The target is a bacterial protein containing a YdhG-like domain, and the binder is a 118-residue nanobody.

Target sequence: MTNRNPDVDAWFATYENPQKDLVQAVRNVMLAADSRLGEVIKWKAPTFVYKGNVASFFPRATRHVTLMFHTGASLPDPQGIFSGEGETGRSVQIADRADLDAKSEALQGLVRAWIAARDGSN

Starting nanobody: EVQLVESGGGLVQPGGSLTLSCAASGFTFSNAIEAWYRQAPGKKRELVAAIYPDGYIFYMDSVKGRFTISRDNAKNSVYLQMNSLRAEDTAVYYCARFEIGGGIKYSWGQGTLVTVSS

The predicted pose of the binder on its target:
């Protein structure tokens, strides 16, 4: 994938969590949605970016892989995979590989909606 | 305010076809996700198909190859062609529009009943 960042690869090299392989799998699903989606390390976690911060992993979670969509309240979720009711943020929890497979199209749909929002101002 | 009106529902035999239509009236933004949902009795509403602003199309697994979503921007209309209908497709079908930018704005139709029965 052309949108991988070596700094994120380095972060994973020292990352200790029972969910590490699933976190990598979620990362790959997100990056595959659109080659314009980037990744950086912010707040000591892999963070997806496109004209702003899309989502960050919550790296200490051990029961589910958790992605925090920092302004997810402003993002359409037609497939209904968001959790949380806060004013701005939403999260997606992924329990295992089967759950990732079930939610992969929805995760990629959230990326498409984000890009549409940032590019729709044109 | 956007209003969405579904039409085309009815009674059909297994293996039959129906075309659902969703006409939008009022002011609409072009930067939106257009979608069809369905809800069978006692079940949660589920996403059947959606068109994203970039042209990407989603289908739920059970309808892939049988259903086709399309839109006509000039007519402010969205369609769902349903072929090879099965009893499990029986539901109230709703169109939905999710406007993107400046906060989420949701619009829902009132629903059209599709019954697939012998």
């Amino acid at each position: 994938m052309t949108n991988r960042n070596p700094d994120v690869d380095a972060w994973f090299a020292t990352y200790e969590n029972p969910q590490k392989d699933l976190v990598q799998a979620v990362r790959n699903v997100m990056l595959a949605a659109d080659s314009r989606l980037g990744e950086v390390i912010k707040w000591k976690a892999p963070t997806f970016v496109y004209k702003g911060n899309v989502a960050s992993f919550f790296p200490r979670a051990t029961r589910h892989v958790t992605l925090m969509f920092h302004t997810g309240a402003s993002l359409p979720d037609p497939q209904g995979i968001f959790s949380g009711e806060g004013e701005t943020g939403r999260s997606v929890q992924i329990a295992d590989r089967a759950d990732l497979d079930a939610k992969s199209e929805a995760l990629q749909g959230l990326v498409r909606a984000w890009i549409a929002a940032r590019d729709g101002s044109n | 305010e956007v209003q969405l009106v579904e039409s085309g529902g009815g009674l059909v035999q297994p293996g039959g076809s129906l075309t659902l239509s969703c006409a939008a009236s009022g002011f609409t933004f072009s930067n939106a996700i257009e979608a069809w949902y369905r809800q069978a009795p006692g079940k949660k509403r589920e996403l059947v198909a959606a068109i994203y602003p970039d042209g990407y199309i989603f289908y739920m697994d059970s309808v892939k190859g049988r259903f086709t979503i399309s839109r006509d921007n000039a007519k402010n209309s969205v369609y769902l062609q349903m072929n090879s209908l099965r009893a499990e497709d029986t539901a109230v079908y709703y169109c939905a529009r999710f406007e993107i930018g400046g906060g989420i704005k949701y619009s829902w139709g009132q629903g059209t009943l599709v019954t697939v029965s012998s």

The site consists mainly of a target loop, L75 to Q79, and a helix face running from E105 to A117. Numbering is sequential along each chain and follows no antibody scheme. All structures and binding effects here come from computation, not measurement.

## Trial 1: Y52→Q

Problem: The starting nanobody is the first running best, and its CDR2 residue Y52 rests on target G109. If it acquires Y52→Q, which way does binding move?

Solution: Downward, by prediction, and the variant cannot be placed reliably. Glycine leaves a flat patch on the helix, which tyrosine may cover better than glutamine.

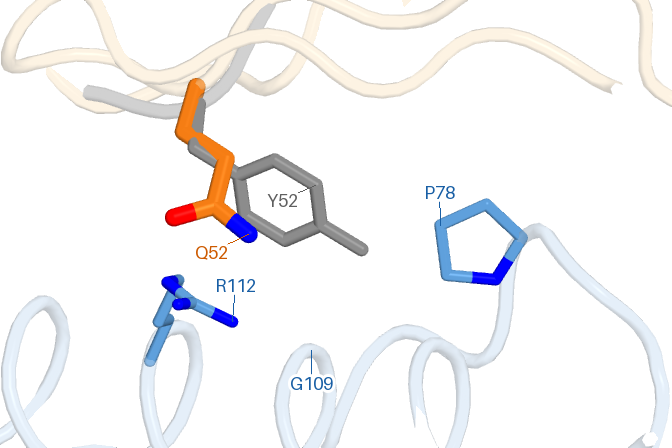
Y52→Q overlaid on the earlier pose, with the old side chain gray, the new one orange and target P78, G109 and R112 blue. Only one of the repeated predictions is pictured each time, with dashes for its possible hydrogen bonds; only those that persist from model to model count as bonds in the text.

## Trial 2: N31→G + Y56→R

Problem: N31 in CDR1 hydrogen-bonds to the backbone of target A116, while Y56 in CDR2 hydrogen-bonds to target E105 and lies against R112. True or false: N31→G + Y56→R binds less tightly than the running best.

Solution: True, as computed, and no dependable pose emerges. Glycine cannot make the side-chain hydrogen bond, and arginine may repel R112, so either swap could be responsible.

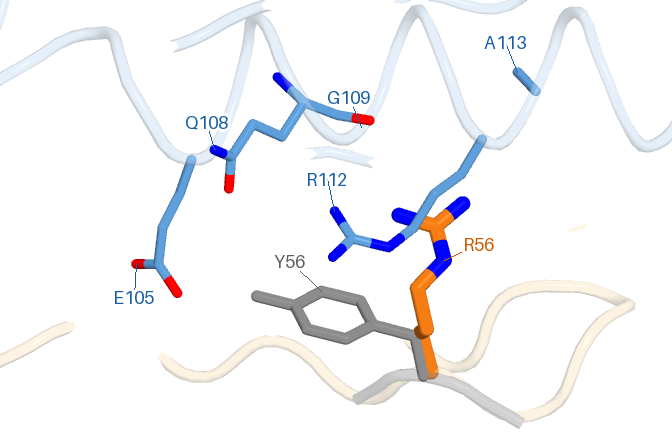
Y56→R overlaid on the earlier pose, with target E105, Q108, G109, R112 and A113.

## Trial 3: F58→K

Problem: F58 in CDR2 sits against target Q79 and E105. Does F58→K compromise recognition?

Solution: Yes, predicted recognition suffers, and the new contacts are uncertain. Lysine could in principle pair with E105, but nonpolar packing seems to matter more here.

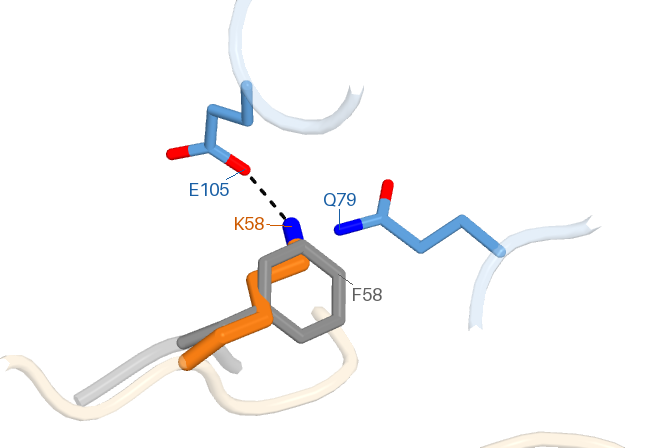
F58→K beside target Q79 and E105.

## Trial 4: F58→R + F98→V

Problem: Binder F58 meets target Q79 and E105, and F98 in CDR3 covers target P76 and P78. Does F58→R + F98→V improve affinity?

Solution: No, computed affinity drops, leaving no trustworthy pose. Removing two aromatic rings probably costs packing, though their separate shares are unknown.

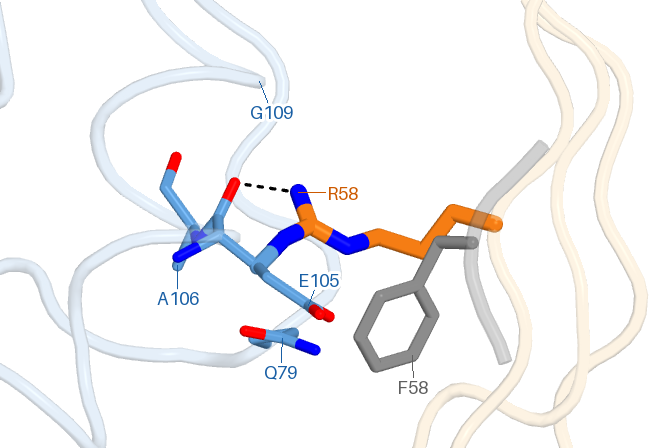
F58→R with target Q79, E105, A106 and G109.

## Trial 5: F98→I

Problem: F98→I replaces the binder's ring on target P76 and P78 with a branched hydrophobic side chain. Would you regret ordering it?

Solution: Probably, since binding is expected to worsen. The variant's placement is unclear. Aromatic rings stack well on proline, and this version of the binder may depend on that contact.

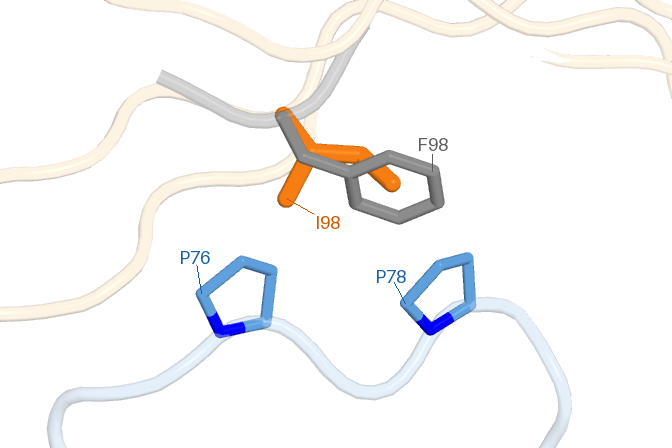
F98→I beside target P76 and P78.

## Trial 6: F98→P

Problem: F98→P removes the same ring from target P76 and P78. How would you characterise its effect?

Solution: Unfavourable: modelled binding suffers, with no settled pose. Proline has little reach and restricts the backbone, so it may both lose contact and distort CDR3.

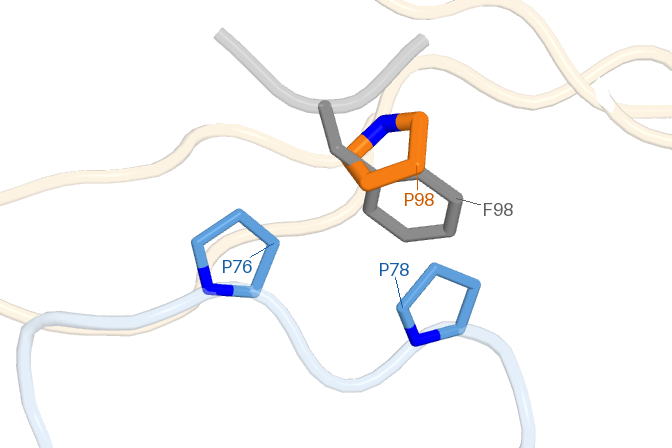
F98→P overlaid on the earlier pose, with target P76 and P78.

## Trial 7: Y52→W

Problem: Suppose the running best acquires Y52→W, enlarging the ring over target G109. Where does binding go?

Solution: Down, according to the prediction, and its contacts cannot be assigned. With glutamine also losing ground, this position seems to suit the particular size and shape of tyrosine.

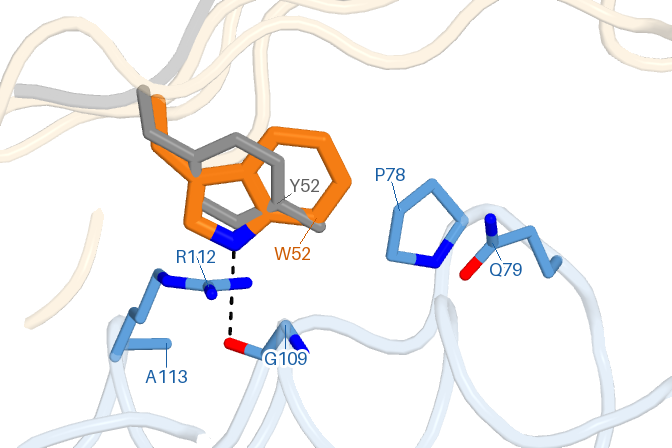
Y52→W with target P78, Q79, G109, R112 and A113.

## Trial 8: N31→M + F58→W

Problem: Binder N31 bonds to the backbone of target A116, and F58 touches target Q79 and E105. True or false: N31→M + F58→W weakens binding.

Solution: True, in the prediction, which offers no convincing arrangement of the complex. Methionine cannot reproduce the hydrogen bond and tryptophan may be too bulky, but this pairing isolates neither effect.

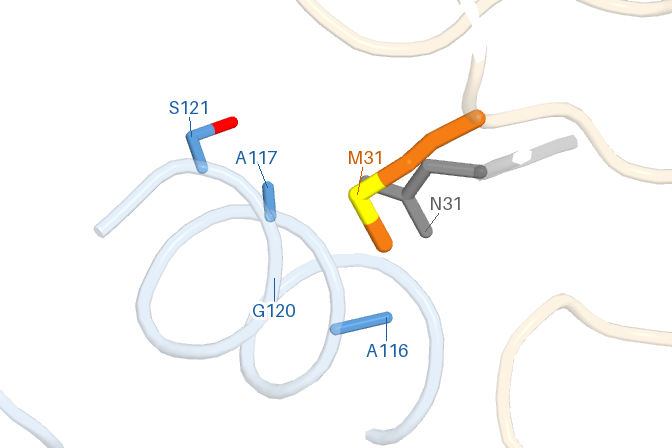
N31→M near target A116, A117, G120 and S121.

## Trial 9: I100→F

Problem: I100 in CDR3 lies between loop and helix, touching target P76, A116 and A117. Does I100→F compromise recognition?

Solution: No, predicted recognition improves greatly, and this variant becomes the running best. F100 keeps those contacts and also reaches A113. The small alanines probably leave a nonpolar hollow that the ring fills more completely than isoleucine does.

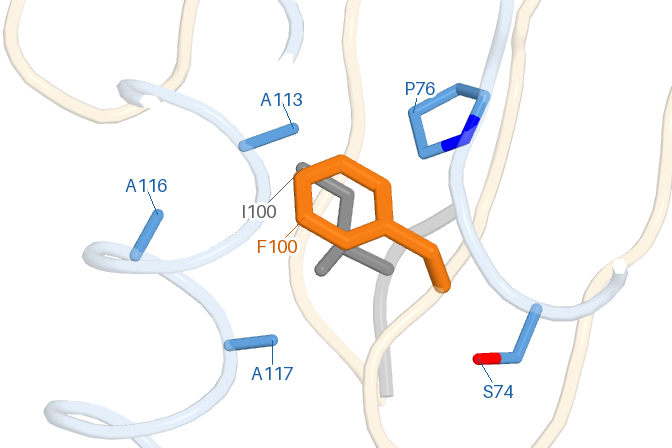
I100→F among target S74, P76, A113, A116 and A117.

## Trial 10: F98→I + G103→R

Problem: In CDR3, now carrying F100, F98 still covers target P76 and P78, while G103 makes no lasting contact. Does F98→I + G103→R improve affinity?

Solution: Yes, computed affinity rises, and both swaps carry forward. I98 touches only P78, and R103 finds no consistent partner, so the contacts do not explain the gain. F98→I alone is unfavourable in trial 5. Perhaps F100 makes the ring at 98 dispensable, or R103 helps indirectly.

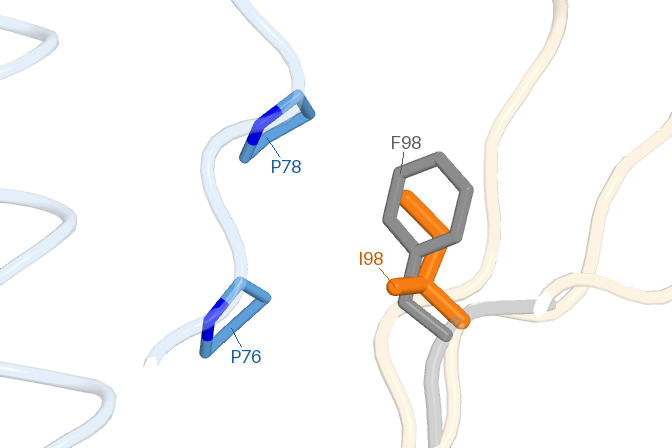
F98→I against target P76 and P78.

## Trial 11: F58→L

Problem: Binder F58 still leans on target Q79 and E105. Is F58→L an order you would regret?

Solution: No, it improves predicted binding and joins the running best. L58 touches E105 and A106, leaving Q79. Elsewhere, binder Y37, Y52 and D54 pick up packing against target P78, A113 and R112 respectively, while Y56 loses a hydrogen bond to E105. A smaller side chain that is still nonpolar may let the binder settle better against the helix.

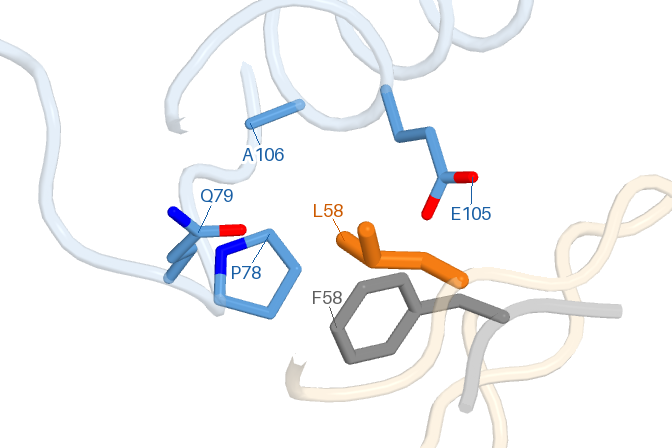
F58→L with target P78, Q79, E105 and A106.

## Trial 12: E34→M + Y106→I

Problem: E34 in CDR1 has no persistent target contact, and Y106 in CDR3 only grazes target D77 and P78. What is the effect of E34→M + Y106→I?

Solution: Strongly unfavourable: modelled binding falls sharply, and no reliable pose remains. Such sparse contacts cannot account for this. One or both residues may support the shape of the binding loops.

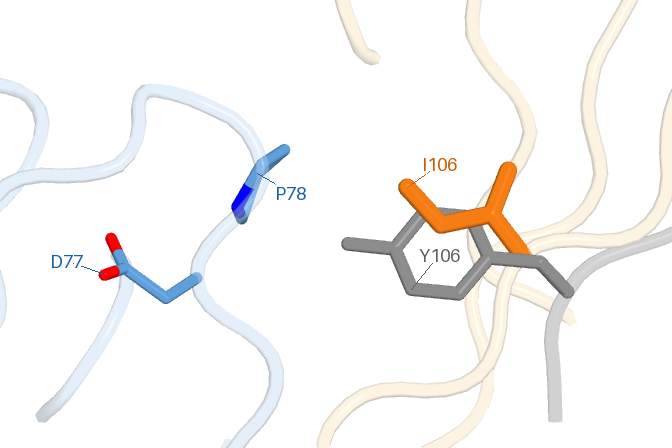
Y106→I overlaid on the earlier pose, with target D77 and P78.

## Trial 13: N31→G + L58→Y

Problem: Binder N31 touches target A116 and bonds to its backbone, while L58 meets target E105 and A106. Which way would N31→G + L58→Y move binding?

Solution: Far downward, by prediction, with the pose unresolved. Losing the hydrogen bond, restoring a bulky ring at 58, or both could be the cause.

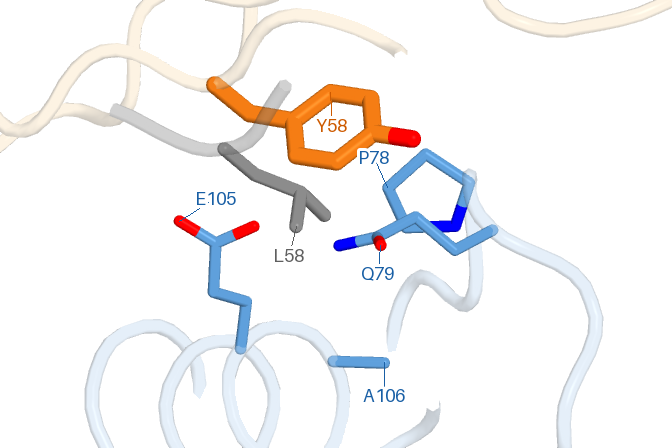
L58→Y with target P78, Q79, E105 and A106.

## Trial 14: G102→K

Problem: G102 in CDR3 just brushes target S74. True or false: the G102→K variant binds less tightly than the running best.

Solution: False; predicted binding is roughly equal, and the swap is not kept. Lysine also only skims S74, probably leaving its charge in solvent.

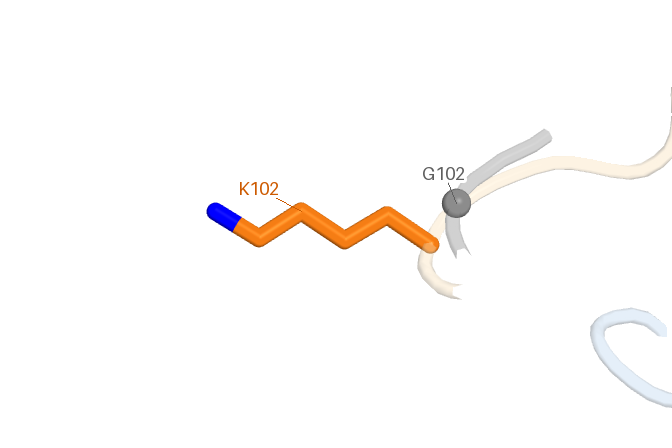
G102→K, with no target residue close enough to draw.

## Trial 15: F100→Q

Problem: Binder F100 nestles against target P76, A113, A116 and A117. Does F100→Q compromise recognition?

Solution: Yes, the predicted loss is large. Q100 keeps P76 and hydrogen-bonds to the backbone of target S74, but gives up the alanines. Binder N31 loses its bond and packing with A116, and Y52 loses A113, although binder M60 gains contact with Q79. A new hydrogen bond apparently cannot replace nonpolar packing on the helix.

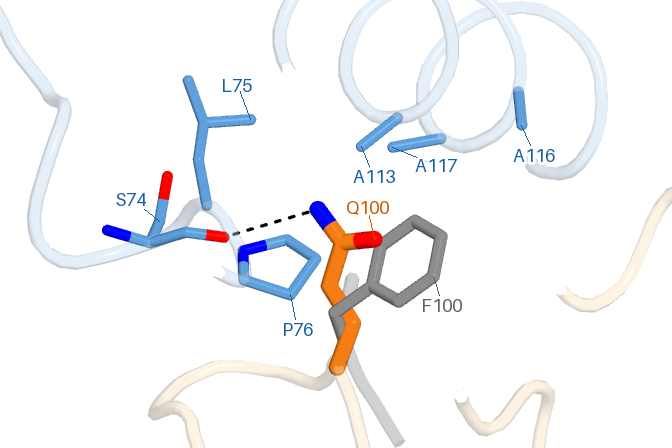
F100→Q among target S74, L75, P76, A113, A116 and A117.

## Trial 16: G102→R

Problem: Binder G102 lies at the fringe of target S74. Does G102→R improve affinity?

Solution: No, computed affinity is steady, and glycine stays. Arginine makes the same glancing contact, which suggests, as lysine does, that positive charge is tolerated here but adds little.

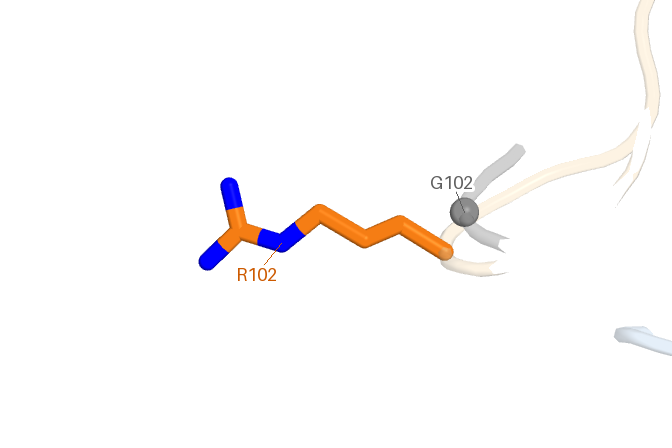
G102→R, with no target residue within drawing distance.

## What the target wants

The best design overall carries L58, I98, F100 and R103 from trials 9 to 11, and is predicted to bind far better than the start.

Final nanobody: EVQLVESGGGLVQPGGSLTLSCAASGFTFSNAIEAWYRQAPGKKRELVAAIYPDGYILYMDSVKGRFTISRDNAKNSVYLQMNSLRAEDTAVYYCARIEFGGRIKYSWGQGTLVTVSS

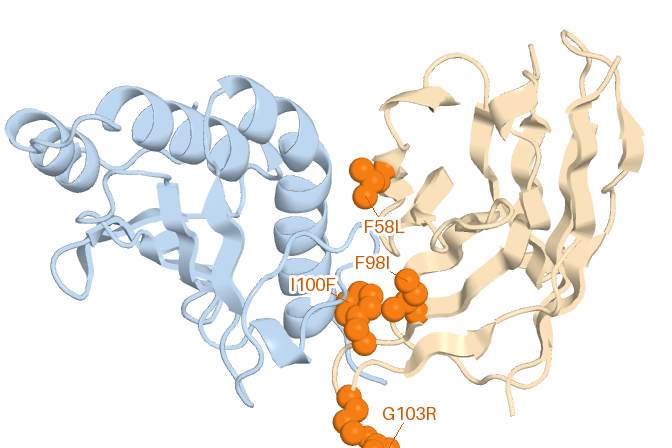
The final complex, with the target pale blue, the binder pale orange and side chains that differ from the start as orange spheres.

The predictions favour well-fitted nonpolar side chains spanning the target's loop and helix. The clearest preference is phenylalanine at binder position 100, bridging target P76 and the helix alanines. Position 58 does best with compact leucine against E105 and A106, and position 52 with tyrosine over G109 and A113. Position 98 supplies hydrophobic contact with P78, though isoleucine appears in an improved design only alongside F100 and R103.

Around these, binder I33, Y37, L47 and I104 cover the target loop. Binder N31, Y37 and Y56 hydrogen-bond to the backbones of target A116, P78 and E105 respectively, and binder D54 and K64 form salt bridges with target R112 and E105.

The predictions disfavour glutamine at 100 or 52, tryptophan at 52, lysine at 58 and proline at 98, and show no benefit from positive charge at 102. Paired swaps also suggest caution with binder N31, Y56, E34 and Y106, even though the last two make little or no contact with the target.